# Substitutions in a minibinder against a Vibrio NYN domain-containing protein

The target was a NYN domain-containing protein from Vibrio.

Target sequence: MDSTLNFAVLVDGENAQPSKYQDILREVSQKGNIASKWVYADWTNPTHKSWKDIMLETSSAPKQQFHHCKDAADHALIMDAIELICTSDKINAMCIVSSDGGFAGLAQRN

Starting binder: SLPPYEGQNFVTPEQIEELRNLIKSGKLKTYRDISKKFYKILREVEKERKEYMRALEREEEKLNQ

Modelled complex:
């Protein structure tokens, strides 16, 4: 029996590129198992059309956020990450995909 | 290793366990304090990734000069 990493992959779909997401999943799957694949965006926005096929192909779950709520996708992603850390026995690693500097800016405002 | 994709932040088992221990010990009690620590971890991961990429760029520049 080997000790393996069990990842939650949480993606800010407002800022991540769908084409790079598949490469990220391939890289993570080489490091361990992927237990959760969640992509956060306002899915009523048609500009996210390219995510549809990729989420279906990768069995990733859409997490609906309304675009008019400032910082809503970042907050929901962080809340879910913390909940997993507190409640999951299986998750021992995470891949958080967002824009560079996005979390630094949020922390500074509050 | 592969160059990191923009905004990719790998949170290690050690970092997750650190956060779990702070919560279980009561040093972090509120969601606000827990989230601030997690944001700090993410900033550290981002900083380390950027420093690694800059080091690789400097090494390539030396070889090309």
């Amino acid at each position: 029996m080997d000790s393996t990493l069990n990842f939650a992959v949480l993606v800010d779909g407002e800022n991540a590129q769908p084409s790079k997401y598949q490469d990220i999943l391939r890289e993570v799957s080489q490091k361990g198992n992927i237990a959760s694949k969640w992509v956060y965006a306002d899915w009523t926005n048609p500009t996210h059309k390219s995510w549809k096929d990729i989420m279906l192909e990768t069995s990733s779950a859409p997490k609906q956020q309304f675009h008019h709520c400032k910082d809503a996708a970042d907050h929901a992603l962080i809340m879910d990450a913390i909940e997993l850390i507190c409640t999951s026995d299986k998750i021992n690693a995470m891949c958080i995909v967002s824009s560079d500097g996005g979390f630094a800016g949020l922390a500074q405002r509050n | 290793s592969l160059p990191p994709y923009e905004g990719q932040n790998f949170v290690t088992p050690e970092q997750i366990e650190e956060l779990r221990n702070l919560i279980k010990s009561g040093k972090l009690k509120t969601y606000r304090d827990i989230s601030k620590k997690f944001y700090k971890i993410l900033r550290e991961v981002e900083k380390e990734r950027k420093e690694y990429m800059r080091a690789l760029e400097r090494e390539e520049e030396k070889l090309n000069q």

All structures and binding effects reported here were computed, not measured.

## 1. p.Tyr5Ile, p.Gln8Met, p.Phe10Ile, p.Lys36Arg

This variant was predicted to bind more strongly than the starting design, and all four substitutions were carried forward in the first incumbent. Loop residue Ile5 retained tyrosine's contacts with target Lys20, Asp23 and Ile24 and added Glu27. On the binder's strand, Met8 kept target Ile24 but exchanged Cys95 for Glu27, while Ile10 reached Cys95 as well as Phe7. Arg36 only grazed the target. Better nonpolar packing plausibly helped, although no substitution was isolated.

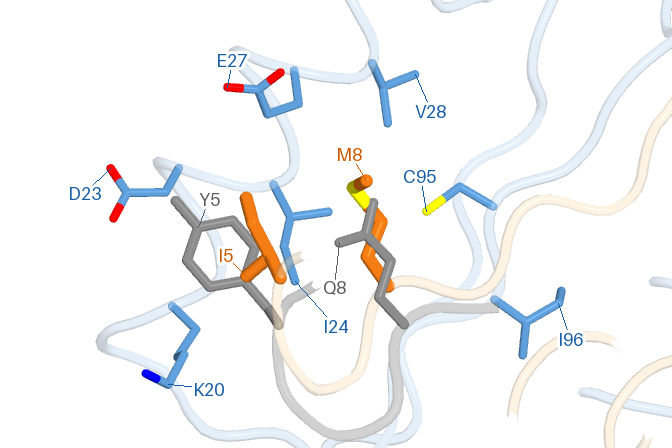
Substitutions p.Tyr5Ile and p.Gln8Met near target Lys20, Asp23, Ile24, Glu27 and Cys95, with old side chains gray, new ones orange and target residues blue. Here and below, any dashes link polar atoms that lie close in one sampled model; a bond that most other predictions lack is treated as absent in the text.

## 2. p.Gly7Asn, p.Ile10Val, p.Arg36Lys, p.Leu42Phe

Computationally, this variant bound unfavorably compared with the incumbent. Asn7 rested against target Ser98 without the backbone hydrogen bond that glycine had made, and the shorter Val10 lost target Cys95. Lys36 touched target Asn110, and Phe42 kept leucine's partners. Looser pairing around the binder's strand may have been responsible.

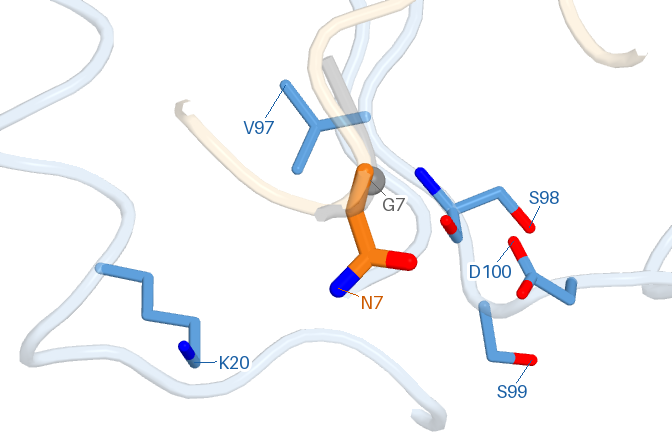
Substitution p.Gly7Asn near target Val97, Ser98, Ser99 and Asp100.

## 3. p.Arg20Met, p.Phe38Asn, p.Tyr39Leu, p.Lys50Leu

Predicted binding of this variant was far weaker than the incumbent's, and no reliable pose emerged. Arg20 had hydrogen-bonded to the target backbone at Ile85, Ser88 and Ile91, which methionine's side chain cannot do. Phe38 and Tyr39, on the binder's second helix, had covered a hydrophobic surface including target Ile78, Ile96 and Phe103, and Lys50 had touched target Asp100. Several anchors were probably lost together.

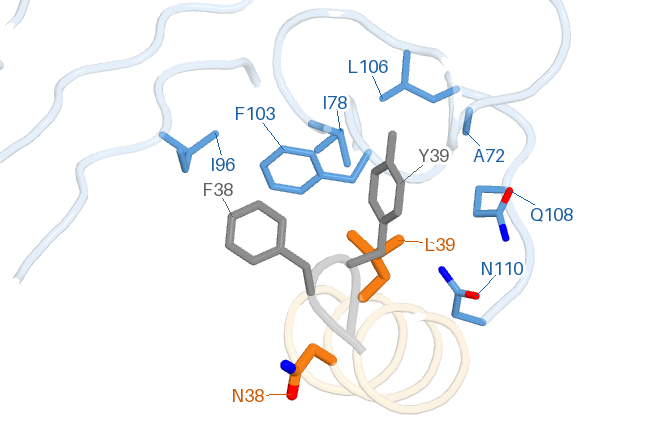
Substitutions p.Phe38Asn and p.Tyr39Leu, laid onto the earlier design's pose, near target Ile78, Ile96, Phe103 and Leu106.

## 4. p.Ile5Thr, p.Arg36Ala, p.Phe38His, p.Tyr39Gln

These substitutions were expected to weaken the complex greatly relative to the incumbent. The pose shifted: His38 left phenylalanine's hydrophobic site for target His75 and Met79, while Gln39 and Ala36 had no stable partners. Thr5 retained only target Ile24. As in variant 3, the result suggested that this surface needed large hydrophobic residues at binder positions 38 and 39.

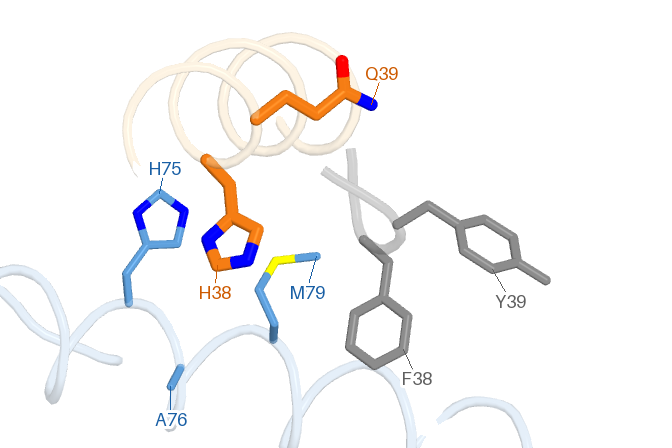
Substitutions p.Phe38His and p.Tyr39Gln, with the old binder laid onto the new pose, near target His75, Ala76 and Met79.

## 5. p.Ile34Val

With this substitution, the modelled binder engaged the target about as before, and the incumbent stayed. Valine, one methylene smaller, still packed against target Ile82 from the second helix. Binder Phe38 lost target Met94 without evident cost.

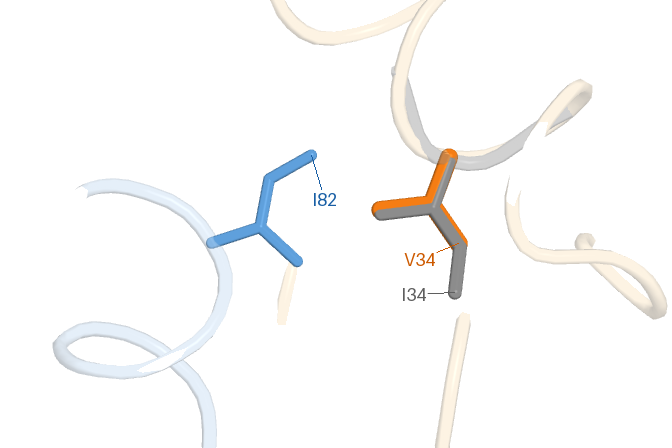
Substitution p.Ile34Val beside target Ile82.

## 6. p.Leu2Met, p.Pro13Arg, p.Leu19Met, p.Tyr31Asp

This variant was predicted to bind about as strongly as the incumbent and was not adopted. Asp31 gave up tyrosine's contacts with target Ala73, Met79 and Ile82, while Met2 and Met19 only brushed the target. Arg13, on the first helix, gained hydrogen bonds to the backbone of target Asp2 and Thr4. Either that gain offset the losses, or the lost contacts mattered little.

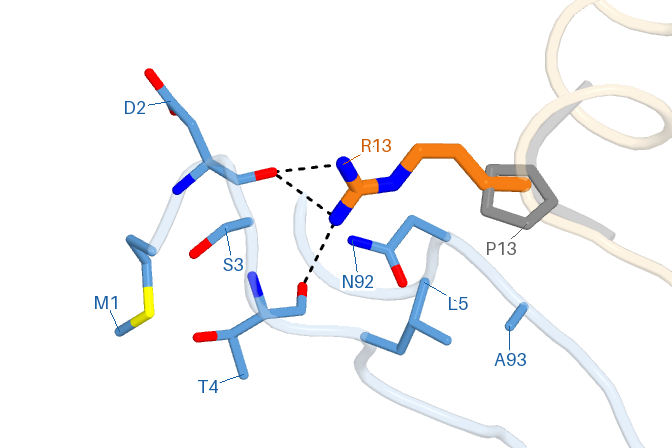
Substitution p.Pro13Arg near target Asp2, Thr4, Leu5 and Asn92.

## 7. p.Leu2Lys, p.Glu6Lys, p.Tyr39Asp, p.Lys50Asn

In the computation, this variant bound less well than the incumbent. Lys2 formed a salt bridge with target Glu27, and Lys6 removed a like-charge pairing with target Asp100. However, Asn50 lost Asp100, and Asp39 lost tyrosine's hydrogen bond to the backbone of target Ala72 and all its hydrophobic packing. Replacing that ring with a small, charged group probably outweighed the electrostatic gains.

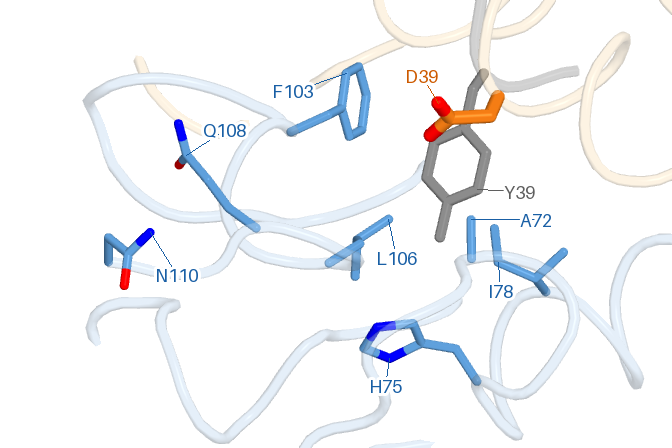
Substitution p.Tyr39Asp near target Ala72, Ile78, Phe103 and Leu106.

## 8. p.Leu2Ile, p.Ile10Ser, p.Ile16Met, p.Arg36Lys

Against the incumbent, this variant's predicted binding was weaker. Ile2 kept target Lys31 and Lys36 made no steady contact, but the small, polar Ser10 gave up packing on target Phe7. Met16 extended to target Ile91 and Met94, while nearby binder Arg20 lost its hydrogen bonds to Ser88 and Ile91. The loss at position 10 or at position 20 could have accounted for the decline.

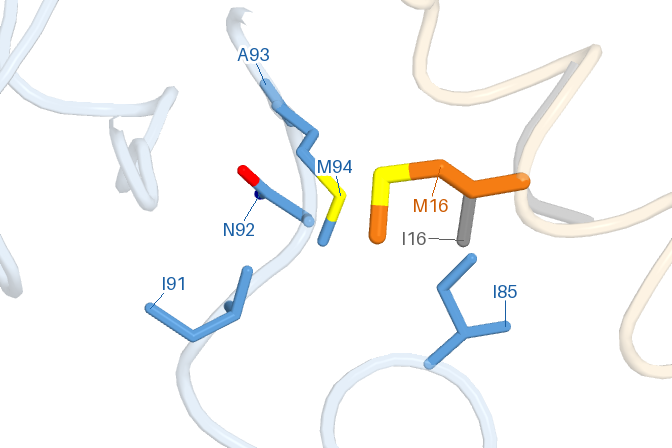
Substitution p.Ile16Met near target Ile85, Ile91, Asn92, Ala93 and Met94.

## 9. p.Glu6Tyr, p.Ile10Phe, p.Pro13Asn, p.Arg49Tyr

These substitutions were expected to weaken the complex relative to the incumbent. Tyr6 and Asn13 hydrogen-bonded to the target backbone at Asp100 and Asn92, respectively, and Phe10 added target Val28 and Lys31. Tyr49, however, forfeited arginine's salt bridge with Asp100, and binder Ile5 lost target Lys20 and Glu27. The new contacts apparently did not compensate.

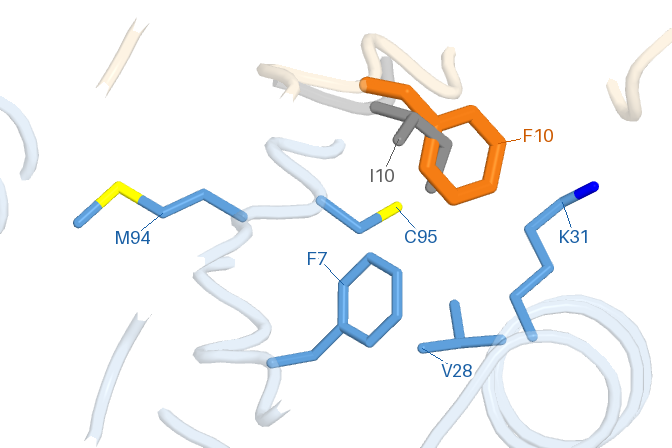
Substitution p.Ile10Phe near target Phe7, Val28, Lys31 and Cys95.

## 10. p.Arg36Glu

Carrying this substitution, the binder was predicted to bind about as before, so the incumbent remained. Arginine had skimmed target Gln108, and glutamate skimmed Arg109. Tolerance of a charge reversal suggested that this helical position contributed little.

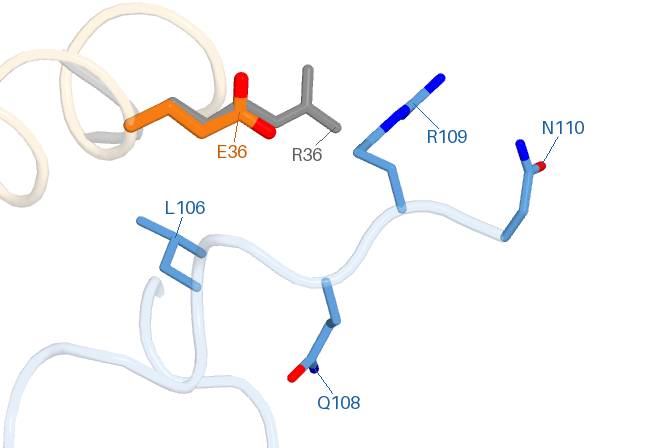
Substitution p.Arg36Glu near target Gln108, Arg109 and Asn110.

## 11. p.Asn9Glu

This variant was predicted to bind less strongly than the incumbent. Glu9 preserved the strand's backbone pairing with target Ile96 but lost asparagine's additional hydrogen bond and packing there. It also brought a negative charge near target Asp100. This single substitution indicated that a short, neutral amide suited the site better.

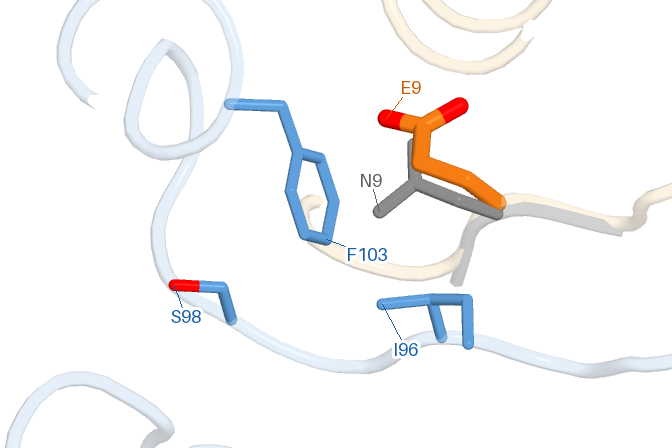
Substitution p.Asn9Glu near target Ile96, Ser98 and Phe103.

## 12. p.Ile5Gly, p.Met8Phe, p.Val11Ile, p.Arg36Gly

Computationally, this variant compared unfavorably with the incumbent. Lacking a side chain, Gly5 abandoned the target helix from Lys20 to Glu27. Phe8 traded target Glu27 for Cys95 and Val97, Ile11 remained paired with target Met94, and Gly36 had no steady partner. Lost packing at position 5 and glycine's flexibility were plausible causes.

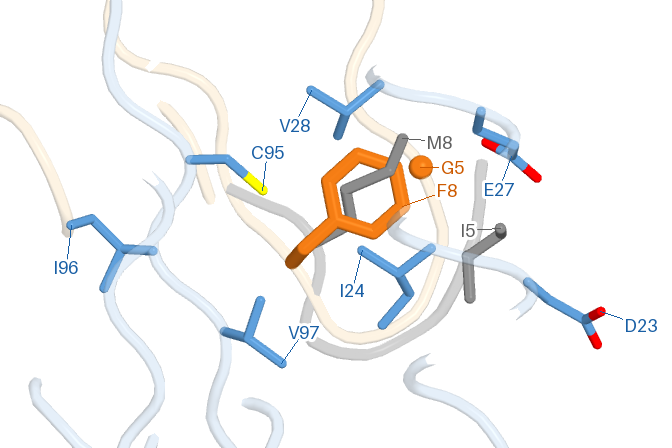
Substitutions p.Met8Phe and p.Ile5Gly near target Asp23, Ile24, Glu27, Cys95 and Val97.

## 13. p.Arg20Tyr, p.Tyr31Val, p.Ser35Asp, p.Leu42Tyr

Modelled binding of this variant was weaker than the incumbent's. Tyr20 packed against target Ile85 and Cys86 but made none of arginine's backbone hydrogen bonds. In a shifted pose, Val31 lay against target Ala72, Ala73 and Ile78, and Asp35 reached Phe103 and Ala107. Tyr42 left leucine's hydrophobic partners, target Ile96 and Phe103, for the more polar Ser99–Gly101 loop. The shift obscured individual contributions.

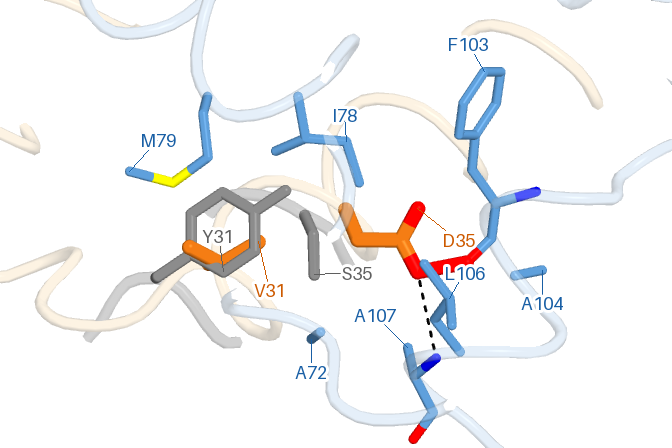
Substitutions p.Tyr31Val and p.Ser35Asp, with the old binder laid onto the new pose, near target Ala72, Ile78, Phe103 and Ala107.

## 14. p.Ile5Leu, p.Glu6Gly, p.Arg32Gln, p.Phe38Leu

These substitutions were expected to give a weaker complex than the incumbent. Leu5 lost target Lys20, Gly6 only skirted Asp100, and Gln32 gave up a marginal contact with target Asp71. Leu38 retained target Ile78 but lost Ala81, Ile85, Met94 and Ile96. Hydrophobicity without the ring's reach seemed insufficient there.

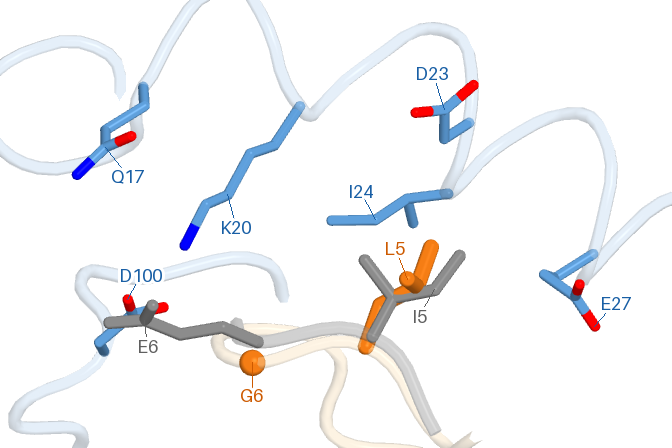
Substitutions p.Ile5Leu and p.Glu6Gly near target Lys20, Asp23, Ile24, Glu27 and Asp100.

## 15. p.Pro3Asn

With this substitution, the binder was predicted to bind more readily, and the variant became the incumbent. Proline, in the binder's N-terminal loop, had made no steady contact. Asn3 packed against target Glu27 and hydrogen-bonded to it through both backbone and side chain. Unlike proline, asparagine offers NH donors to a carboxylate, which probably explained the gain.

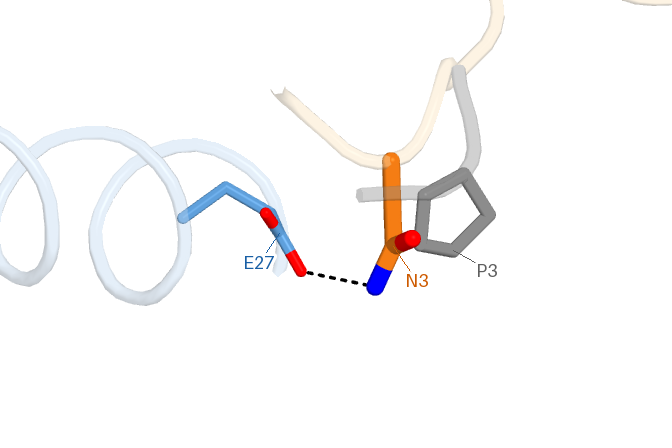
Substitution p.Pro3Asn beside target Glu27.

## 16. p.Leu2Lys, p.Ile10Ala, p.Phe38Leu, p.Glu46Lys

This variant was predicted to bind less strongly than the new incumbent. Lys2 lost target Lys31, Ala10 lost Phe7, and Leu38 again held only Ile78. Lys46 replaced an acidic residue beside target Asp100 and hydrogen-bonded to its backbone, but this apparently could not offset the reduced hydrophobic packing.

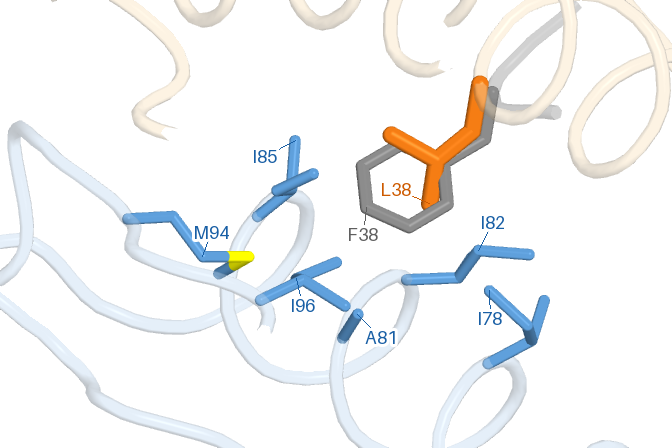
Substitution p.Phe38Leu near target Ile78, Ala81, Ile85 and Ile96.

## 17. p.Glu57Arg

Computationally, this variant bound comparably to the incumbent and was not retained. Neither residue made steady target contact from this position late in the second helix, consistent with its charge mattering little.

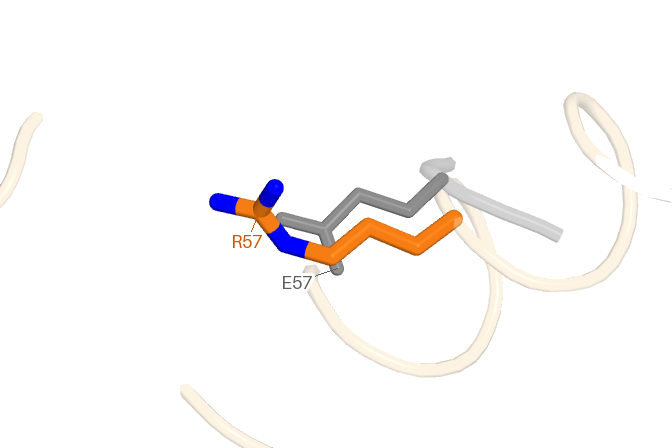
Substitution p.Glu57Arg, with no target residue close enough to be drawn.

## Final design and interface requirements

Variant 15 was the best design overall, with a confidently modelled interface and stronger predicted binding than the start. It carried p.Pro3Asn, p.Tyr5Ile, p.Gln8Met, p.Phe10Ile and p.Lys36Arg.

Final binder: SLNPIEGMNIVTPEQIEELRNLIKSGKLKTYRDISRKFYKILREVEKERKEYMRALEREEEKLNQ

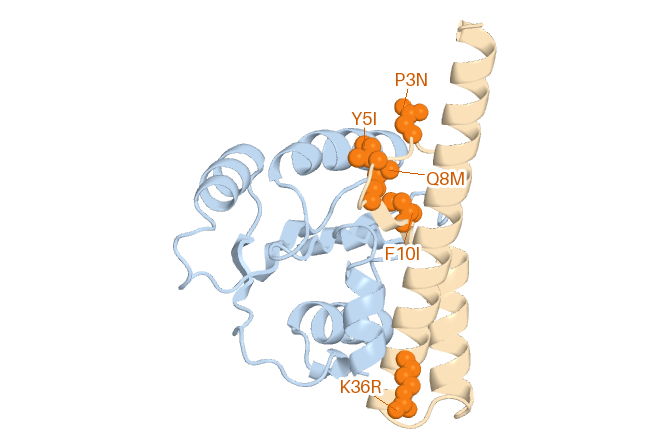
The final complex, with the target pale blue, the binder pale orange and side chains that differ from the start as orange spheres.

The predictions favored a binder that paired its backbone with the target's strand, through binder Gly7, Asn9 and Val11 opposite target Ser98, Ile96 and Met94. Alongside, they favored nonpolar side chains: binder Ile5 and Met8 against target Ile24, and Ile10 against Phe7 and Cys95. The clearest single-substitution evidence supported hydrogen-bond donors at binder position 3, facing target Glu27, and asparagine over glutamate at position 9.

On the helices, the predictions favored aromatic binder Phe38 and Tyr39, with Leu42, over the hydrophobic surface around target Ile78, Ile96 and Phe103. They also favored binder Arg20 bonding to the target backbone at Ile85, Ser88 and Ile91, and Arg49 pairing with Asp100, although these helical preferences came only from combined substitutions. Binder positions 36 and 57 tolerated charge reversal, and position 34 accepted valine. The changes to avoid, as predicted, were smaller or polar residues at binder positions 5, 10, 38 and 39, loss of Arg20, and added negative charge near target Asp100.